Minibinder variants against a Petrotogaceae flavin reductase like protein

The target was a flavin reductase like domain-containing protein from Petrotogaceae, possibly just one domain of it.

Target sequence: MSINRFSEKIVMPVCLITVKSDSFINSMTVAWSTPLSANPPLFGFAIKKQRYTYPMLMKEKEFTVTFLPYEKSELSVKLGRISAREGDKLLAAGVKLKGSEFVKAPYILDGYFSMECTLENTFTTGDHELVVGKVVAIHENEGSLENLKPLMYLTKDTFSTIDEGKIKKIDTKKVIEEIRKKLKRGVQGD

Starting minibinder: MTEAELERLSNEELLARLRRLLAREPDPVFLSNVSPETQAVIAILRRRAEEAEAANGGPLNGDGPSGPASDAVEDLLRAAAQR

All structures and outcomes here came from computational predictions, not from measurements of binding.

The first variant, G58K with L60Q, was predicted to weaken binding greatly. In the starting binder, loop residue Leu60 lay against target Thr29, Ser76, Arg81, Tyr153 and Phe159, while the Gly58 backbone hydrogen-bonded to target Tyr153. The variant could not be placed reliably. Polar glutamine may have suited that partly aromatic pocket poorly, though the lysine could also have contributed.

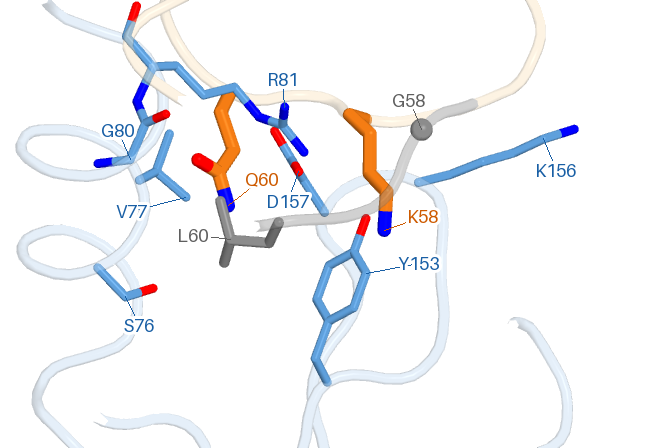
L60Q and G58K overlaid on the earlier pose near target Arg81 and Tyr153, with old side chains gray, new ones orange and target residues blue. These views use one predicted model apiece and draw its polar contacts as dashes; the text counts only contacts that most of the models share.

F30A with D63N also weakened predicted binding sharply. Binder Phe30 had touched target Phe24, and binder Asp63 had hydrogen-bonded to target Thr53 and the backbone of Tyr52 and Thr53. No dependable pose emerged. A carboxylate suits such a site at the start of a helix, so losing the charge plausibly mattered, as might losing the ring.

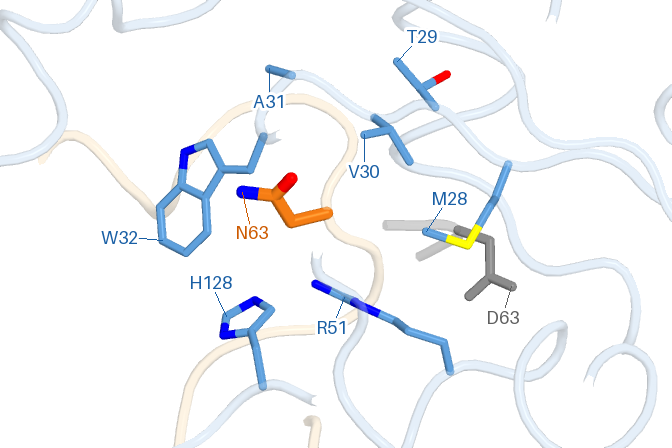
D63N overlaid on the earlier pose, with target Met28, Thr29 and Arg51.

Combining L60R and E74N was predicted to weaken binding severely. The edits put a charge in place of the pocket-filling leucine and removed the acid that paired binder Glu74 with target Arg85. Either could explain the loss, but the modelled complex was too uncertain to show new contacts.

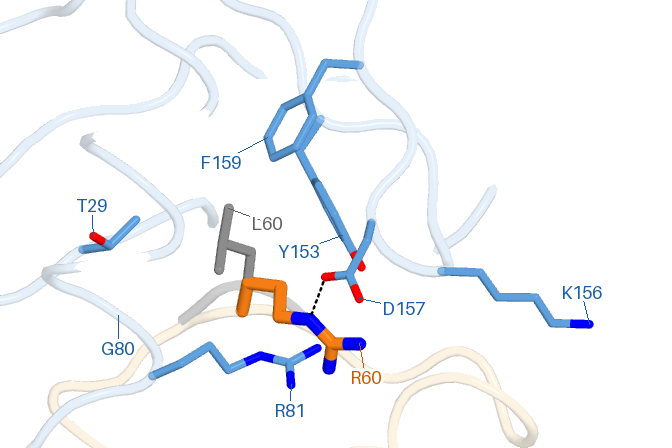
L60R among target Thr29, Arg81, Tyr153 and Phe159.

L31G with R78A left predicted binding about the same, and neither edit was kept. Binder Leu31 had held target Arg85 through packing and a backbone hydrogen bond, and binder Arg78 had bonded to the target Lys49 backbone. Neither replacement made a lasting contact, suggesting these interactions were dispensable here, although binder Arg46 now leaned on Arg85 and may have compensated.

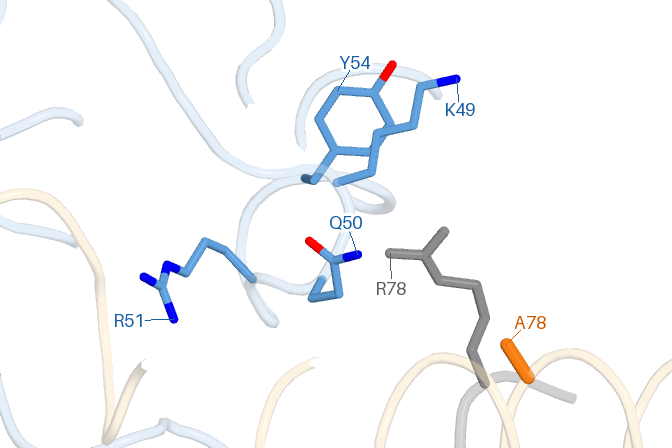
R78A beside target Lys49 and Gln50.

Predicted binding was also essentially unchanged by R24T with Q82A. Both binder positions lacked stable contact with the target before and after, which probably explained the indifference. The starting design remained the running best.

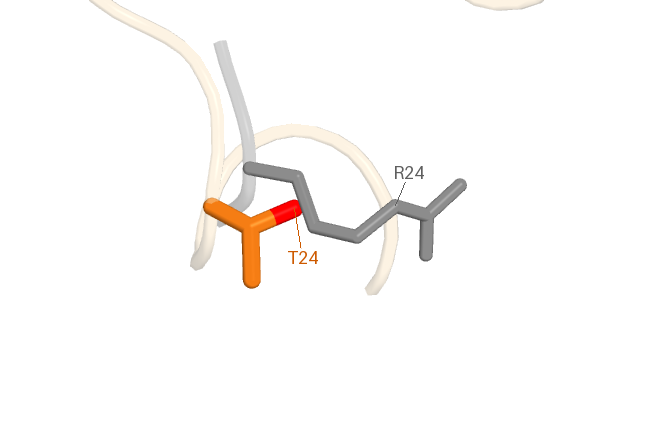
R24T, with no target residue near enough to draw.

A large weakening was predicted for N61D with D71E. Binder Asn61 had hydrogen-bonded to the backbone of target Ala31, Trp32 and Ala46, and binder Asp71 had formed a salt bridge with target Lys48. The variant had no trustworthy pose. Aspartate lacks the amide's hydrogen-bond donor, a plausible cause, although the longer acid at position 71 was not tested separately.

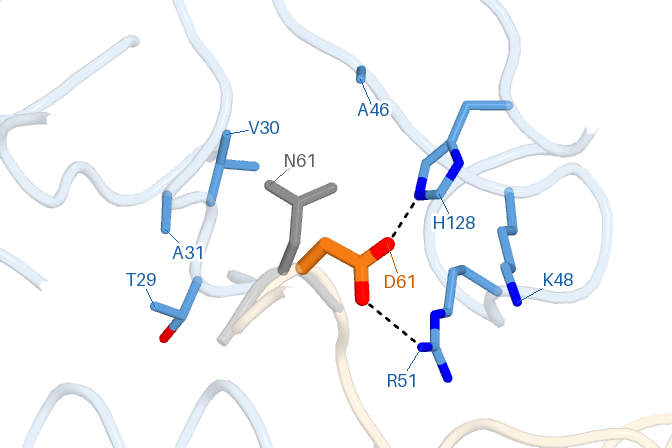
N61D near target Ala31, Ala46 and Arg51.

G57Y with N61E was likewise predicted to weaken binding greatly, and its placement was unresolved. Binder Gly57 had only grazed target Lys156. Tyrosine there may have restricted the loop's shape, while glutamate at 61 probably could not reproduce the asparagine's bonds to the target backbone.

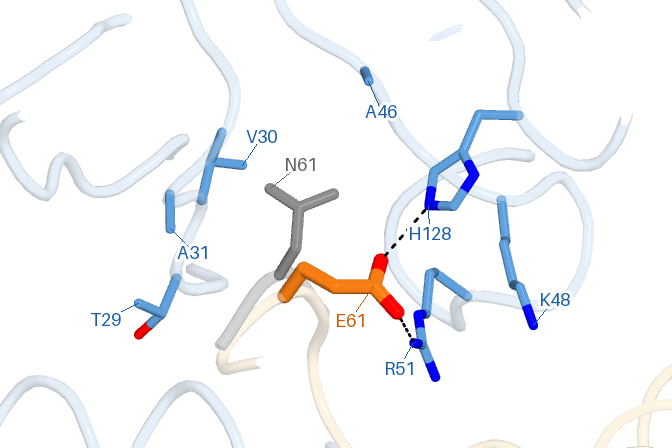
N61E with target Ala31, Ala46 and His128.

With G62R and G64V, predicted binding became far weaker. Binder Gly62 and Gly64 had made backbone-to-backbone hydrogen bonds with target Thr29 and Gly80, respectively. No reliable complex was obtained, perhaps because long or branched side chains obstructed the close approach that glycine allowed.

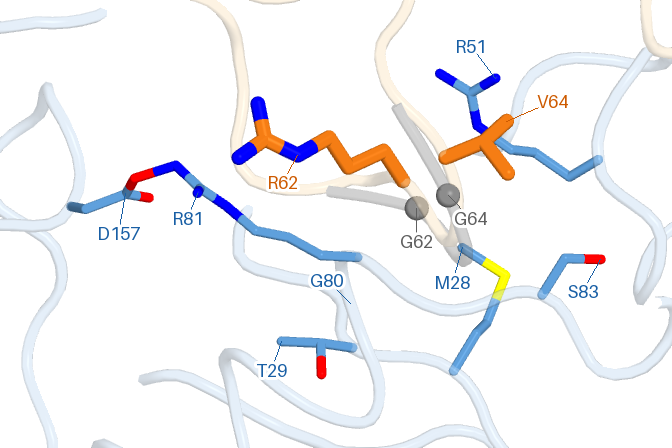
G62R and G64V near target Thr29, Arg51 and Gly80.

A49D with R78Q was predicted to strengthen binding and became the running best. Binder Gln78 kept the hydrogen bond that arginine had made to the target Lys49 backbone, and binder position 49 made no persistent contact either way. The contacts did not explain the gain. One possibility is that a more negative binder better suited a site rich in lysine and arginine.

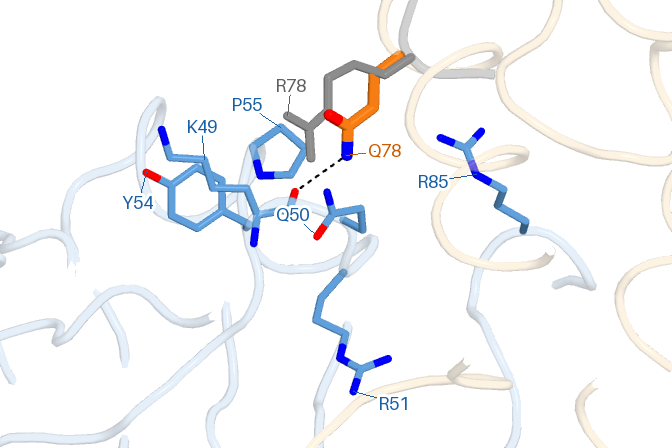
R78Q beside target Lys49, Gln50 and Arg51.

On that background, N61E with D63Y was predicted to weaken binding heavily. Binder Asn61 had bonded to the target backbone around Ala31, and binder Asp63 to the backbone around Thr53. Replacing both short polar side chains with larger ones probably disrupted these anchors, but there was no credible pose to inspect.

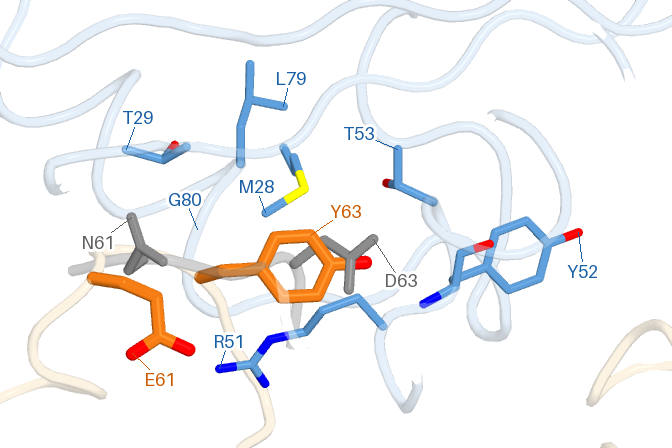
D63Y and N61E overlaid on the earlier pose, with target Arg51, Tyr52 and Thr53.

R46F with E50L strengthened predicted binding, and both edits were carried forward. Binder Arg46 had sat near target Arg85, positive against positive, whereas Phe46 made no sustained contact. Binder Leu50 rested against target Arg81, which Glu50 had not steadily engaged. Relief of repulsion and new packing could each have helped.

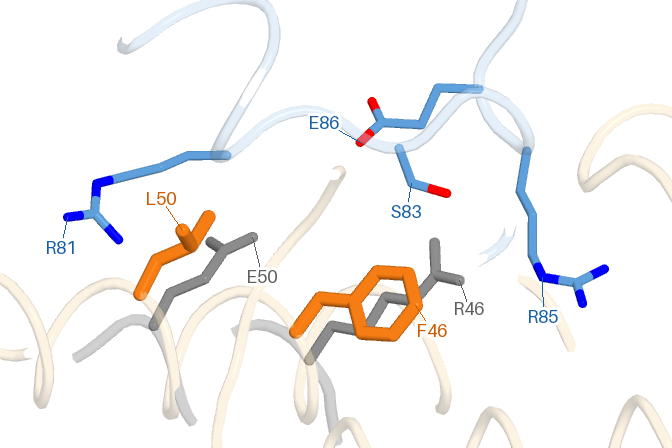
R46F and E50L with target Arg81, Arg85 and Glu86.

G62W with G64W was predicted to weaken binding greatly. The glycines' backbone bonds to target Thr29 and Gly80 disappeared. Binder Trp62 instead lay against target Thr29, Val77, Arg81, Tyr153 and Phe159, largely the pocket used by binder Leu60, and Trp64 met target Arg81 and Ile82. Binder Leu50 and Pro59 lost their packing, suggesting that the rings fitted only by rearranging the interface.

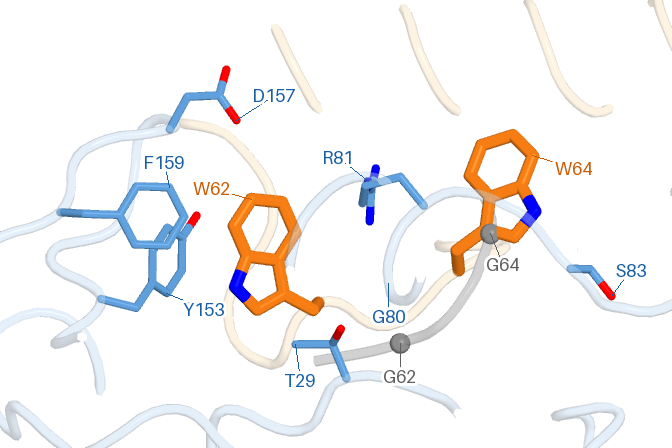
G62W and G64W near target Thr29, Arg81 and Tyr153, with the old binder overlaid on the new pose.

Much weaker binding was also predicted for N61F with D71N. Binder Phe61 gave up the asparagine's bonds to the target backbone and settled against target Thr29, Ser76, Tyr153 and Phe159. It apparently displaced binder Leu60, which lost contact with target Thr29, Ala31 and Arg81. Binder Asn71 hydrogen-bonded to target Arg51, where Asp71 in the running best had formed salt bridges with both Lys48 and Arg51.

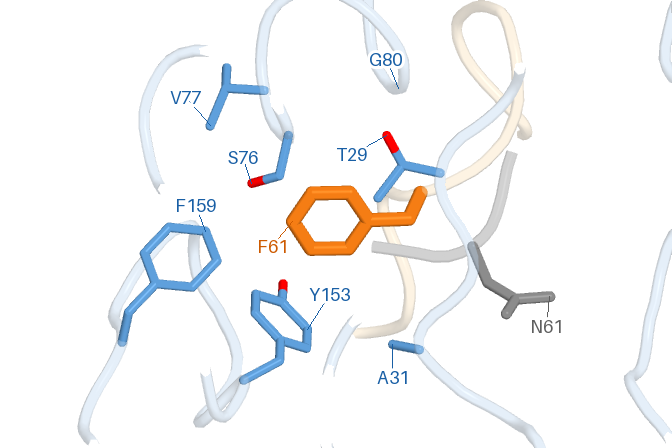
N61F among target Thr29, Ser76, Tyr153 and Phe159.

L31E with E74V weakened predicted binding by a wide margin. Binder Val74 still touched target Gln50 but lost the glutamate's packing and salt bridge with target Arg85. Binder Glu31 formed its own salt bridge to Arg85 in place of the leucine's contacts, yet binder Val29, Phe30 and Leu77 all let go of that arginine. The new ion pair apparently could not replace the surrounding network.

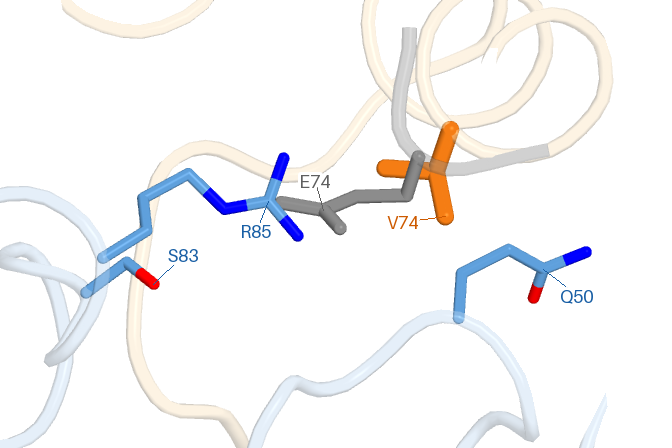
E74V with target Gln50, Ser83 and Arg85.

L60I with G62Q was predicted to weaken binding. Binder Ile60 retained the leucine's packing against target Thr29, Arg81 and Tyr153, but not Ser76 or Phe159. Binder Gln62 kept the backbone bond to Thr29 and added contacts with target Gly80 and Arg81. Meanwhile, binder Asn61 and Asp63 lost their bonds to target Ala46 and Gly80, respectively. The added contacts seemingly did not offset the costs.

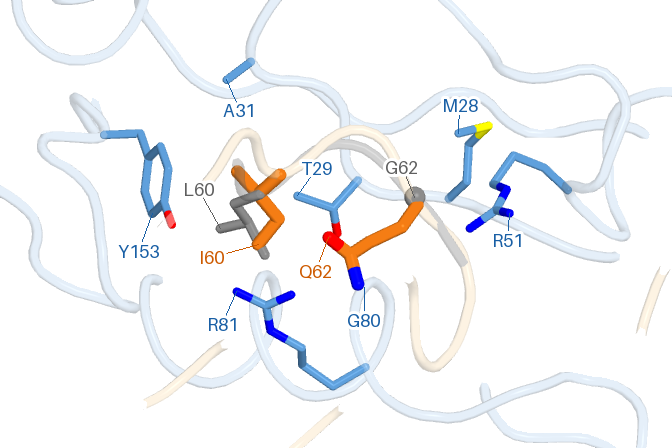
L60I and G62Q near target Thr29, Gly80 and Arg81.

Predicted binding weakened with F30I and D71N too. Binder Phe30 had rested against target Arg85, which Ile30 only brushed, and neutral Asn71 lost the salt bridges to target Lys48 and Arg51. Both variants containing D71N fared poorly, consistent with a useful charge there, though neither isolated it.

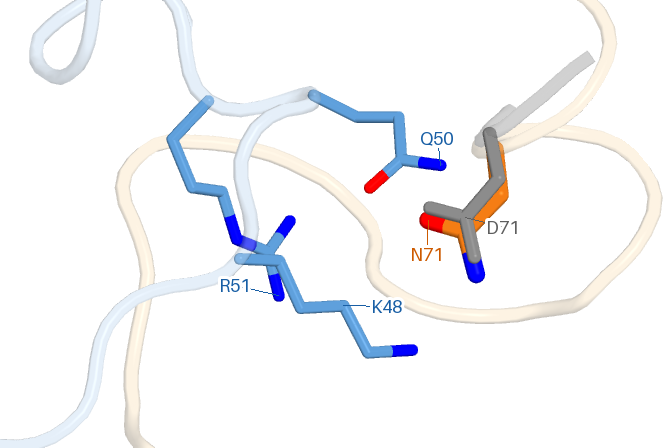
D71N beside target Lys48, Gln50 and Arg51.

L60I with G62A was predicted to strengthen binding and became the running best. Binder Ile60 packed as it had alongside Gln62, Ala62 preserved the backbone bond to target Thr29, and binder Gly58 gained a backbone hydrogen bond to target Thr155. This variant differed from the L60I and G62Q variant only at position 62, so alanine was favored over glutamine, perhaps because space was limited. The bonds to target Ala46 and Gly80 were lost here too, so their loss alone could not explain the earlier decline.

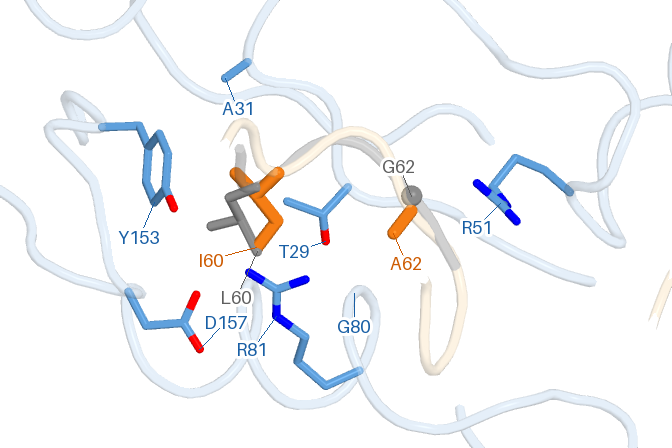
L60I and G62A near target Thr29, Arg81 and Tyr153.

L50F with N61Y was predicted to weaken binding greatly. Binder Phe50 lost the leucine's contact with target Arg81. Binder Tyr61 touched target Trp32 and His128 and hydrogen-bonded to Asp127, but surrendered the bonds to the target Ala31 and Trp32 backbone. Binder Gly58 also lost its bonds to target Tyr153 and Thr155, suggesting a shifted loop.

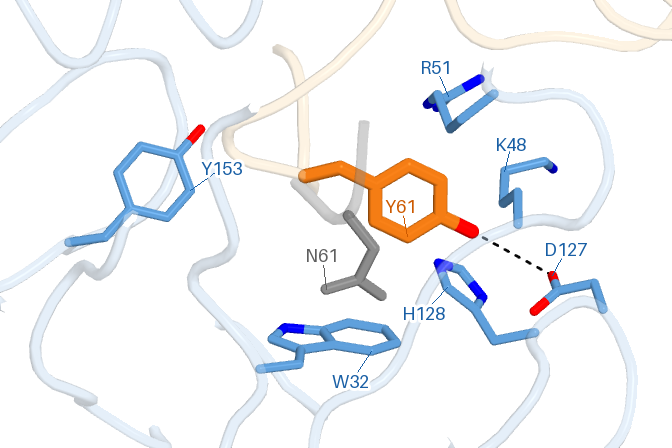
N61Y near target Trp32, Asp127 and His128, with the old binder overlaid on the new pose.

The best design overall carried R46F, A49D, E50L, L60I, G62A and R78Q. It had a confidently modelled interface and was predicted to bind far more strongly than the start.

Final minibinder: MTEAELERLSNEELLARLRRLLAREPDPVFLSNVSPETQAVIAILFRRDLEAEAANGGPINADGPSGPASDAVEDLLQAAAQR

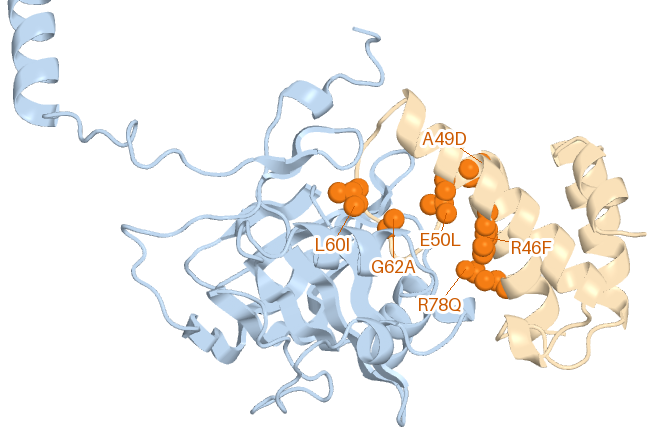
The whole final complex, with the target pale blue, the binder pale orange and side chains changed from the start as orange spheres.

The predictions favored a binder whose loop at positions 58 to 64 fitted closely against the target: leucine or isoleucine at 60 beside target Tyr153, asparagine at 61 for bonds to the target backbone, alanine or glycine at 62, aspartate at 63 beside target Thr53, and glycine at 58 and 64. Around that loop, they favored binder Asp71 against target Lys48 and Arg51, binder Glu74 and Phe30 against target Arg85, and binder Leu50 against target Arg81, with uncharged residues at binder positions 46 and 78. They disfavored polar or charged residues at 60, acids or aromatic rings at 61, bulk at 62 and 64, and loss of the acids at 63, 71 and 74. Because the edits came in pairs, most of these single-position preferences remained inferences.